Student: The target is CB1 cannabinoid receptor-interacting protein 1 from Neoheterodontei, possibly just one domain of it: MIPNLNMSIRIFKVDGATPIHMKPDGKRFQQAFTLKLNKDTDHVMAFNLRPATCIRKLMVNGELHKLELVKGKANDEEMDGRTYRTLFTTKGFELTKSGKRREILILIELENGVYMKVTLQCKVYAPGDKSHAQWGDKLSMIDMNCSLDPAHNYITILKEKYL

The starting binder is this nanobody: EVQLVESGGGLVQPGGSLRLSCAASGFIFILFAMSWVRQAPGKGLEWIGRILVSGSTSYNPSLKSLVTISRDNSKNTLYLQMNSLRAEDTATYYCARSDVFDEEASDGTDDLAYWGQGTTVTVSS

How does it sit on the target?

Tutor: All structures and binding effects here are computed predictions, not laboratory measurements. Numbering runs sequentially along each chain, not by an antibody scheme.

In CDR1, I30 and L31 cover a largely hydrophobic target patch around V14, V44 and L87. Binder I28 lies against target K66 and E68, and binder F32 against E68 and R85. The backbones of I28 and L31 hydrogen-bond to E68 and R85, respectively. In CDR2, S54 meets target G16 and A17.

In CDR3, D99 hydrogen-bonds to the backbone of target K71, F101 rests on target F12, A46 and R85, and E103 forms a salt bridge with target R10.

Student: What does the binder mutant D99R+E103G do?

Tutor: It is predicted to impair binding severely. No reliable pose emerges, so its contacts are unknown. Glycine cannot form the salt bridge to target R10, and arginine would bring positive charge near target K71 and K73. Either edit could be responsible.

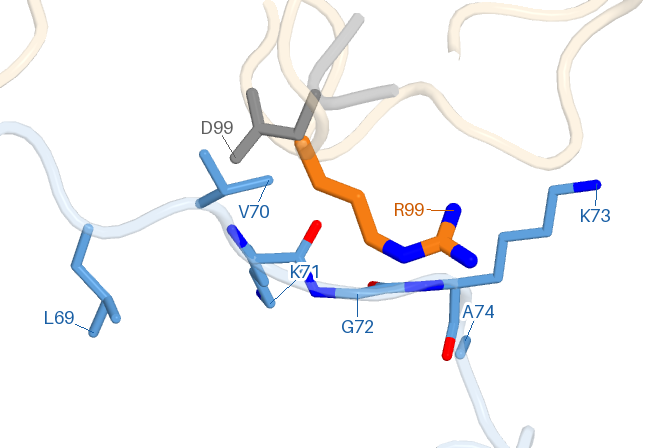
D99R is laid onto the earlier pose beside target residues L69 to A74, with the old side chain gray, the new one orange and the target blue. Here and below, any dashes link polar atoms that lie close in one sampled model; the description keeps to bonds found in a majority of the models.

Student: And E103D+A113S?

Tutor: Predicted binding is improved, and this becomes the current lead. The shorter aspartate keeps the salt bridge to target R10, and serine lies against target K71 as alanine does. Binder V100 loses a backbone hydrogen bond to target R85, so the contacts do not explain the gain.

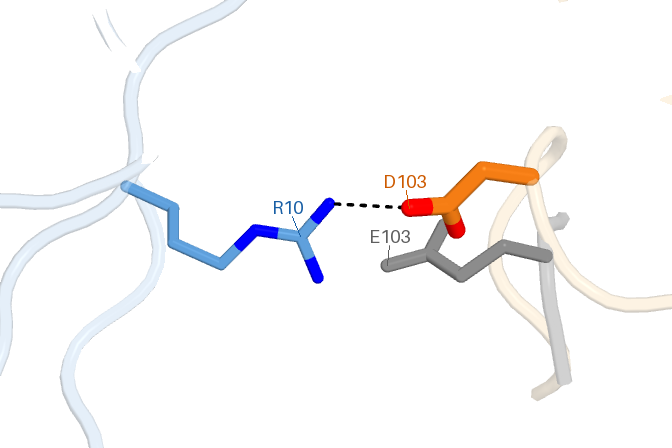
E103D is shown with target R10.

Student: What about S98K+T109I+S113A on that lead?

Tutor: The predicted effect is negative, so the lead stays. Binder positions 98 and 109 have no lasting target contact before or after, while the restored alanine only grazes target K71. Binder F101 trades target R85 for T83, and binder D99 loses its backbone hydrogen bond to R85. CDR3 may have shifted, though no single edit can be blamed.

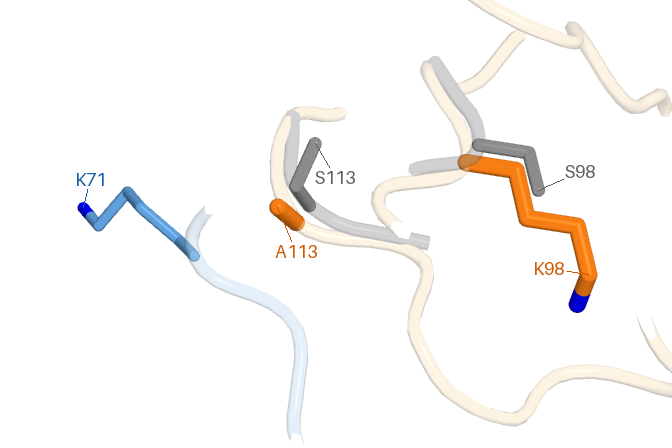
S113A and S98K are shown with target K71.

Student: How does I30L+R97Y+D103L fare?

Tutor: It is much less likely to bind, by the model, and cannot be placed with confidence. In the lead, I30 touches target L87, R97 skims target E68, L69 and K71, and D103 pairs with target R10. Leucine cannot supply that charge pairing, which is one plausible cause.

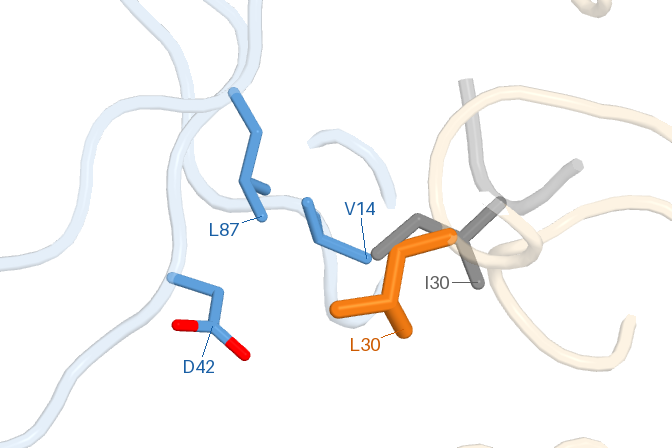
I30L is shown with target V14, D42 and L87.

Student: What happens with F32E+D103I?

Tutor: Predicted binding is sharply reduced, with no dependable pose. The acidic partner of target R10 is removed again. The ring lying against target E68 and R85 also becomes a carboxylate, which E68 might repel.

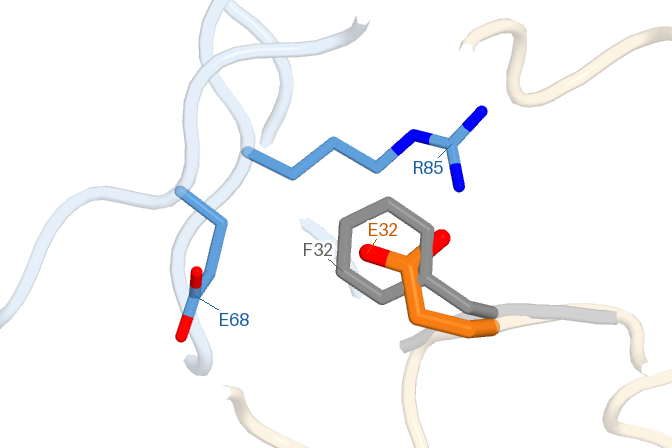
F32E is laid onto the earlier pose beside target E68 and R85.

Student: And V53I+S56D+S106R?

Tutor: This mutant is predicted to improve binding, and all its edits pass into the current lead. Isoleucine keeps valine's contact with target V14, and its extra carbon may suit that hydrophobic patch. Binder positions 56 and 106 make no persistent contact in either form, while binder F101 gains contact with target R10. The credit cannot be assigned to one edit.

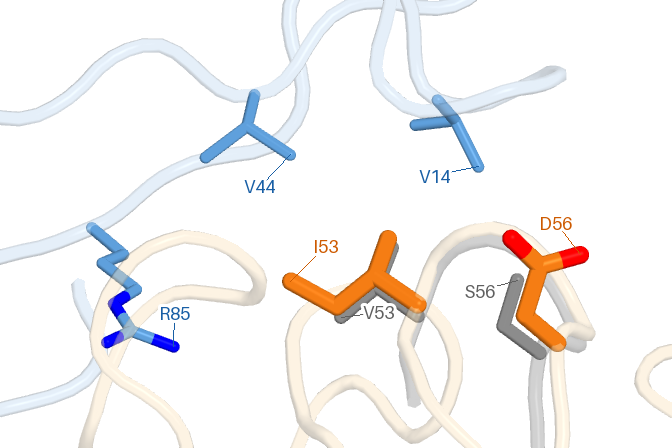
V53I and S56D are shown with target V14, V44 and R85.

Student: What does F27K+I28Q+I30W do?

Tutor: The predicted effect is strongly negative, and the binder's placement becomes uncertain. In the lead, F27 brushes target K66 and E68, I28 rests against them, and I30 sits on target V14 and L87. Tryptophan may be too bulky there, or the polar replacements may unsettle CDR1.

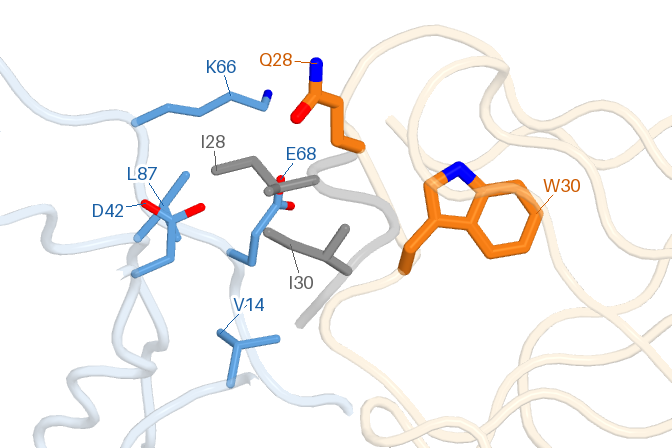
I28Q and I30W are laid onto the earlier pose with target V14, D42, K66, E68 and L87.

Student: How about I28Y+D99E+V100D?

Tutor: Predicted binding is greatly reduced, although most contacts survive. Tyrosine keeps the contacts with target K66 and E68, and binder position 100 still only grazes target R85. Glutamate retains the hydrogen bonds of D99 but leans on target K71 instead of V70. Its extra length or the added neighboring charge may fit poorly, but the contacts do not explain so large a drop.

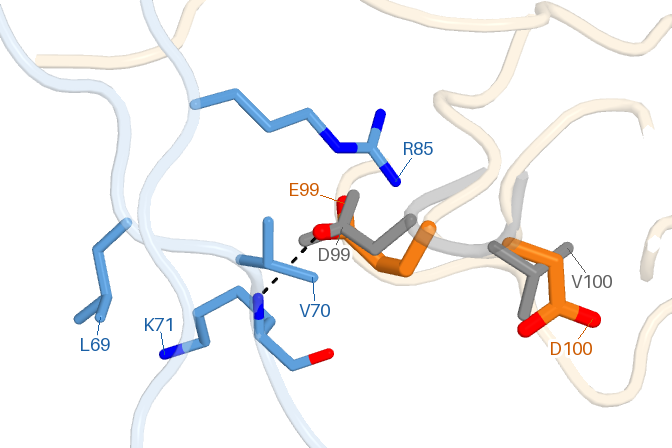
D99E and V100D are shown with target L69, V70, K71 and R85.

Student: And G26A+I53G+Y114M?

Tutor: By the model, it is far less likely to bind, and no clear pose is found. In the lead, G26 hardly reaches the target, whereas I53 contacts target V14 and Y114 lies against target K71. Removing the hydrophobic side chain at 53 and the ring at 114 could weaken both contacts.

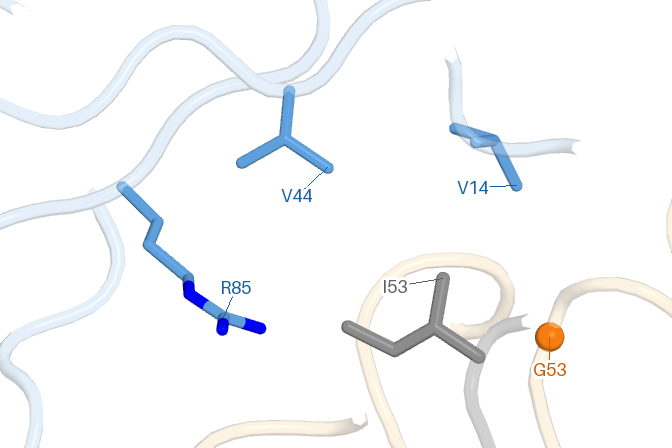
I53G is shown with target V14, V44 and R85.

Student: What comes of F101P+S113G?

Tutor: It is predicted to impair binding heavily, leaving no trustworthy pose. The lead's F101 spans target R10, F12, A46 and R85, and its S113 touches target K71. Proline has less reach and restricts the backbone, while glycine loosens it, so both packing and CDR3 shape may suffer.

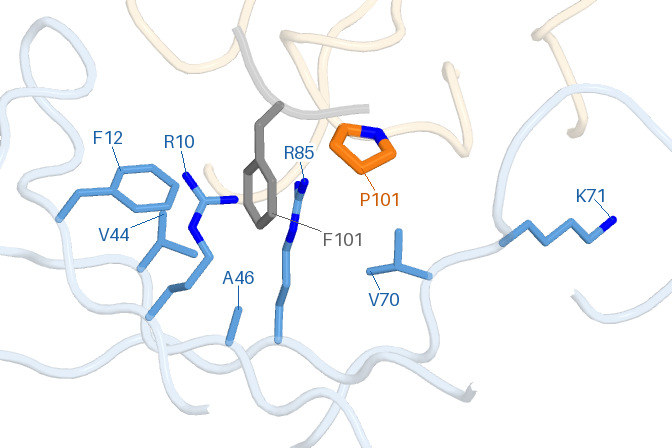
F101P is shown with target residues including R10, F12, A46 and R85.

Student: What about D99Y+D110G?

Tutor: Predicted binding is reduced by a wide margin. Tyrosine lies against target K71 and G72 and keeps the backbone bond to R85, but lacks aspartate's contact with V70 and hydrogen bond to the K71 backbone. Binder position 110 remains marginal. Elsewhere, binder F32 and V100 gain contacts, while I53 loses target V14 and Y114 loses target K71. This suggests that the larger ring disturbs how the binder sits.

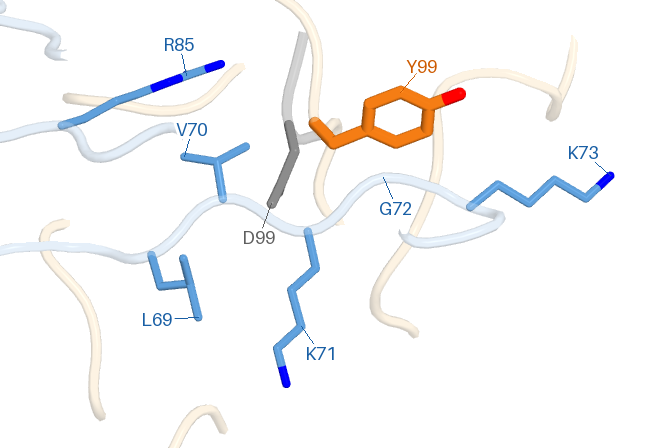
D99Y is shown with target L69 to K73 and R85.

Student: How does F32Y+E104L do?

Tutor: The predicted effect is negative and large, with no settled pose. Binder E104 has no steady target partner in the lead, while F32 fits against target E68 and R85. There may be no room for tyrosine's hydroxyl, but an effect of leucine on CDR3 cannot be excluded.

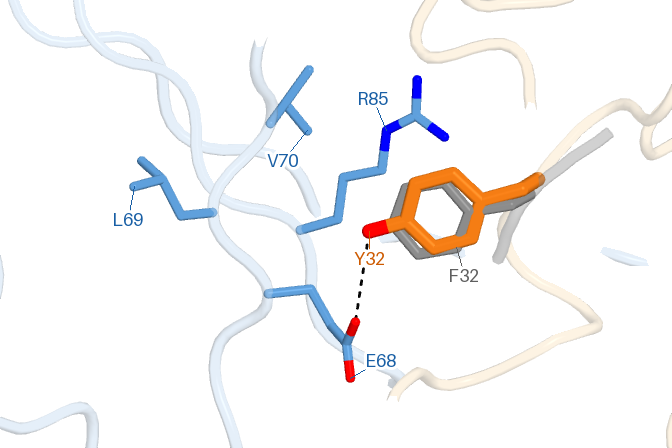
F32Y is shown with target E68, L69, V70 and R85.

Student: And G26W+I53F+D99L?

Tutor: This one is much less likely to bind, by the model, and its contacts cannot be read reliably. Leucine's side chain cannot make the hydrogen bond that D99 forms with the backbone of target K71. The new rings could also crowd the target, near K66 and E68 for position 26 and near V14 for position 53.

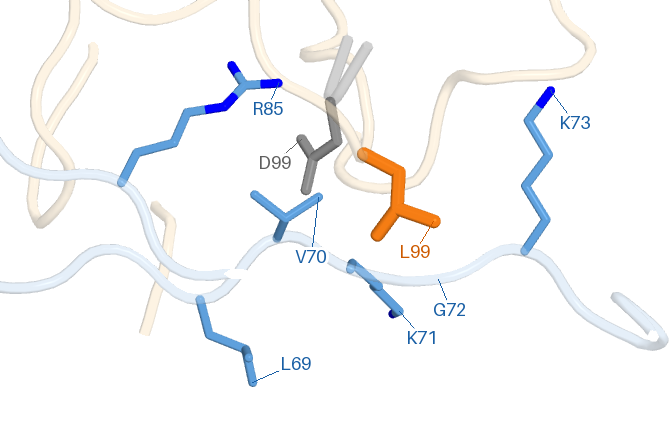
D99L is laid onto the earlier pose beside target L69 to K73 and R85.

Student: What does F101L+T109P do?

Tutor: Predicted binding is improved, making this the current lead. Leucine stays against target F12 and R85 but gives up R10 and A46, so an aromatic ring appears unnecessary at 101. Binder position 109 still has no stable target contact. Proline might stiffen CDR3 helpfully, but the contacts alone do not explain the gain.

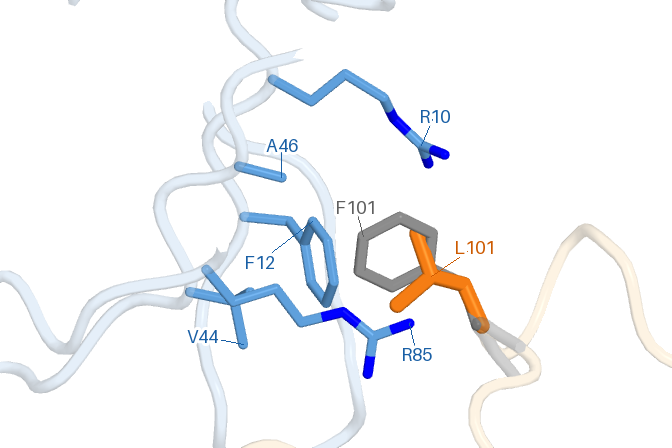
F101L is shown with target R10, F12, V44, A46 and R85.

Student: How about I28T+I53S?

Tutor: It is predicted to impair binding greatly. Threonine keeps the backbone bond to target E68 and adds a hydrogen bond to it, but loses target K66. Serine scarcely reaches target V14, whereas I53 covers V14 and V44. Binder S54 also loses target A17, although V100 gains a backbone bond to target R85 and L101 reaches target R10. The new contacts apparently cannot replace the packing of the isoleucines.

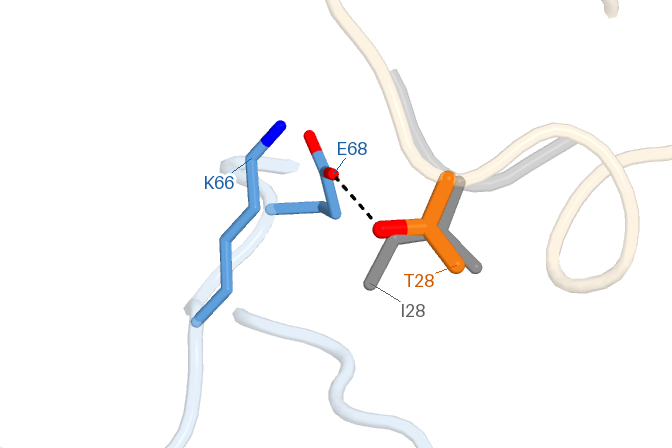
I28T is shown with target K66 and E68.

Student: Which design comes out best overall?

Tutor: The one carrying V53I+S56D+F101L+E103D+S106R+T109P+A113S. Its predicted binding is far better than the starting design's, and its interface is modelled with confidence.

Its sequence is: EVQLVESGGGLVQPGGSLRLSCAASGFIFILFAMSWVRQAPGKGLEWIGRILISGDTSYNPSLKSLVTISRDNSKNTLYLQMNSLRAEDTATYYCARSDVLDDEARDGPDDLSYWGQGTTVTVSS

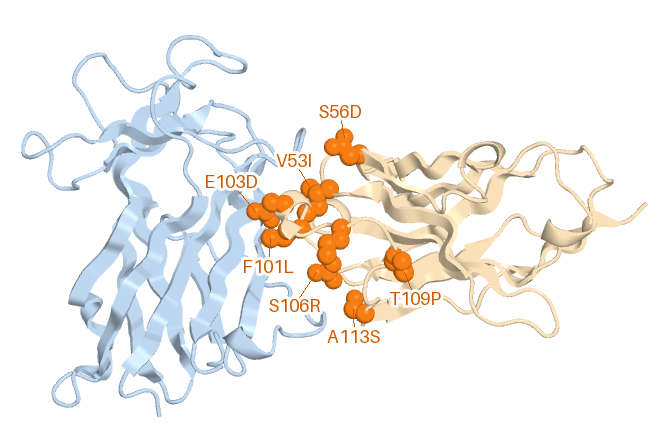
The whole final complex is shown with the target pale blue, the binder pale orange and the side chains that differ from the start as orange spheres.

Student: So what does this target want from a binder?

Tutor: The predictions favor a hydrophobic center supported by well-placed acids. Binder I30, L31 and I53 supply aliphatic side chains to the patch around target V14, V44 and L87. Binder I28 and F32 provide nonpolar packing along target K66, E68 and R85, and leucine or phenylalanine at 101 covers target F12 and R85.

Among the acids, they favor a short aspartate at 99, which in the final design hydrogen-bonds to the backbone of target K71 and G72, and a carboxylate at 103 facing target R10. Binder D111 and Y114 add contacts with target K73 and K71, respectively.

Every mutant combines edits, so lessons about single positions are inferences. With that caution, the predictions favor modest changes that preserve side-chain character at 53, 101 and 103. They argue against replacing I28, I30, F32 or D99, even with close relatives, against removing the charge at 103, and against proline at 101 or a tiny or aromatic residue at 53.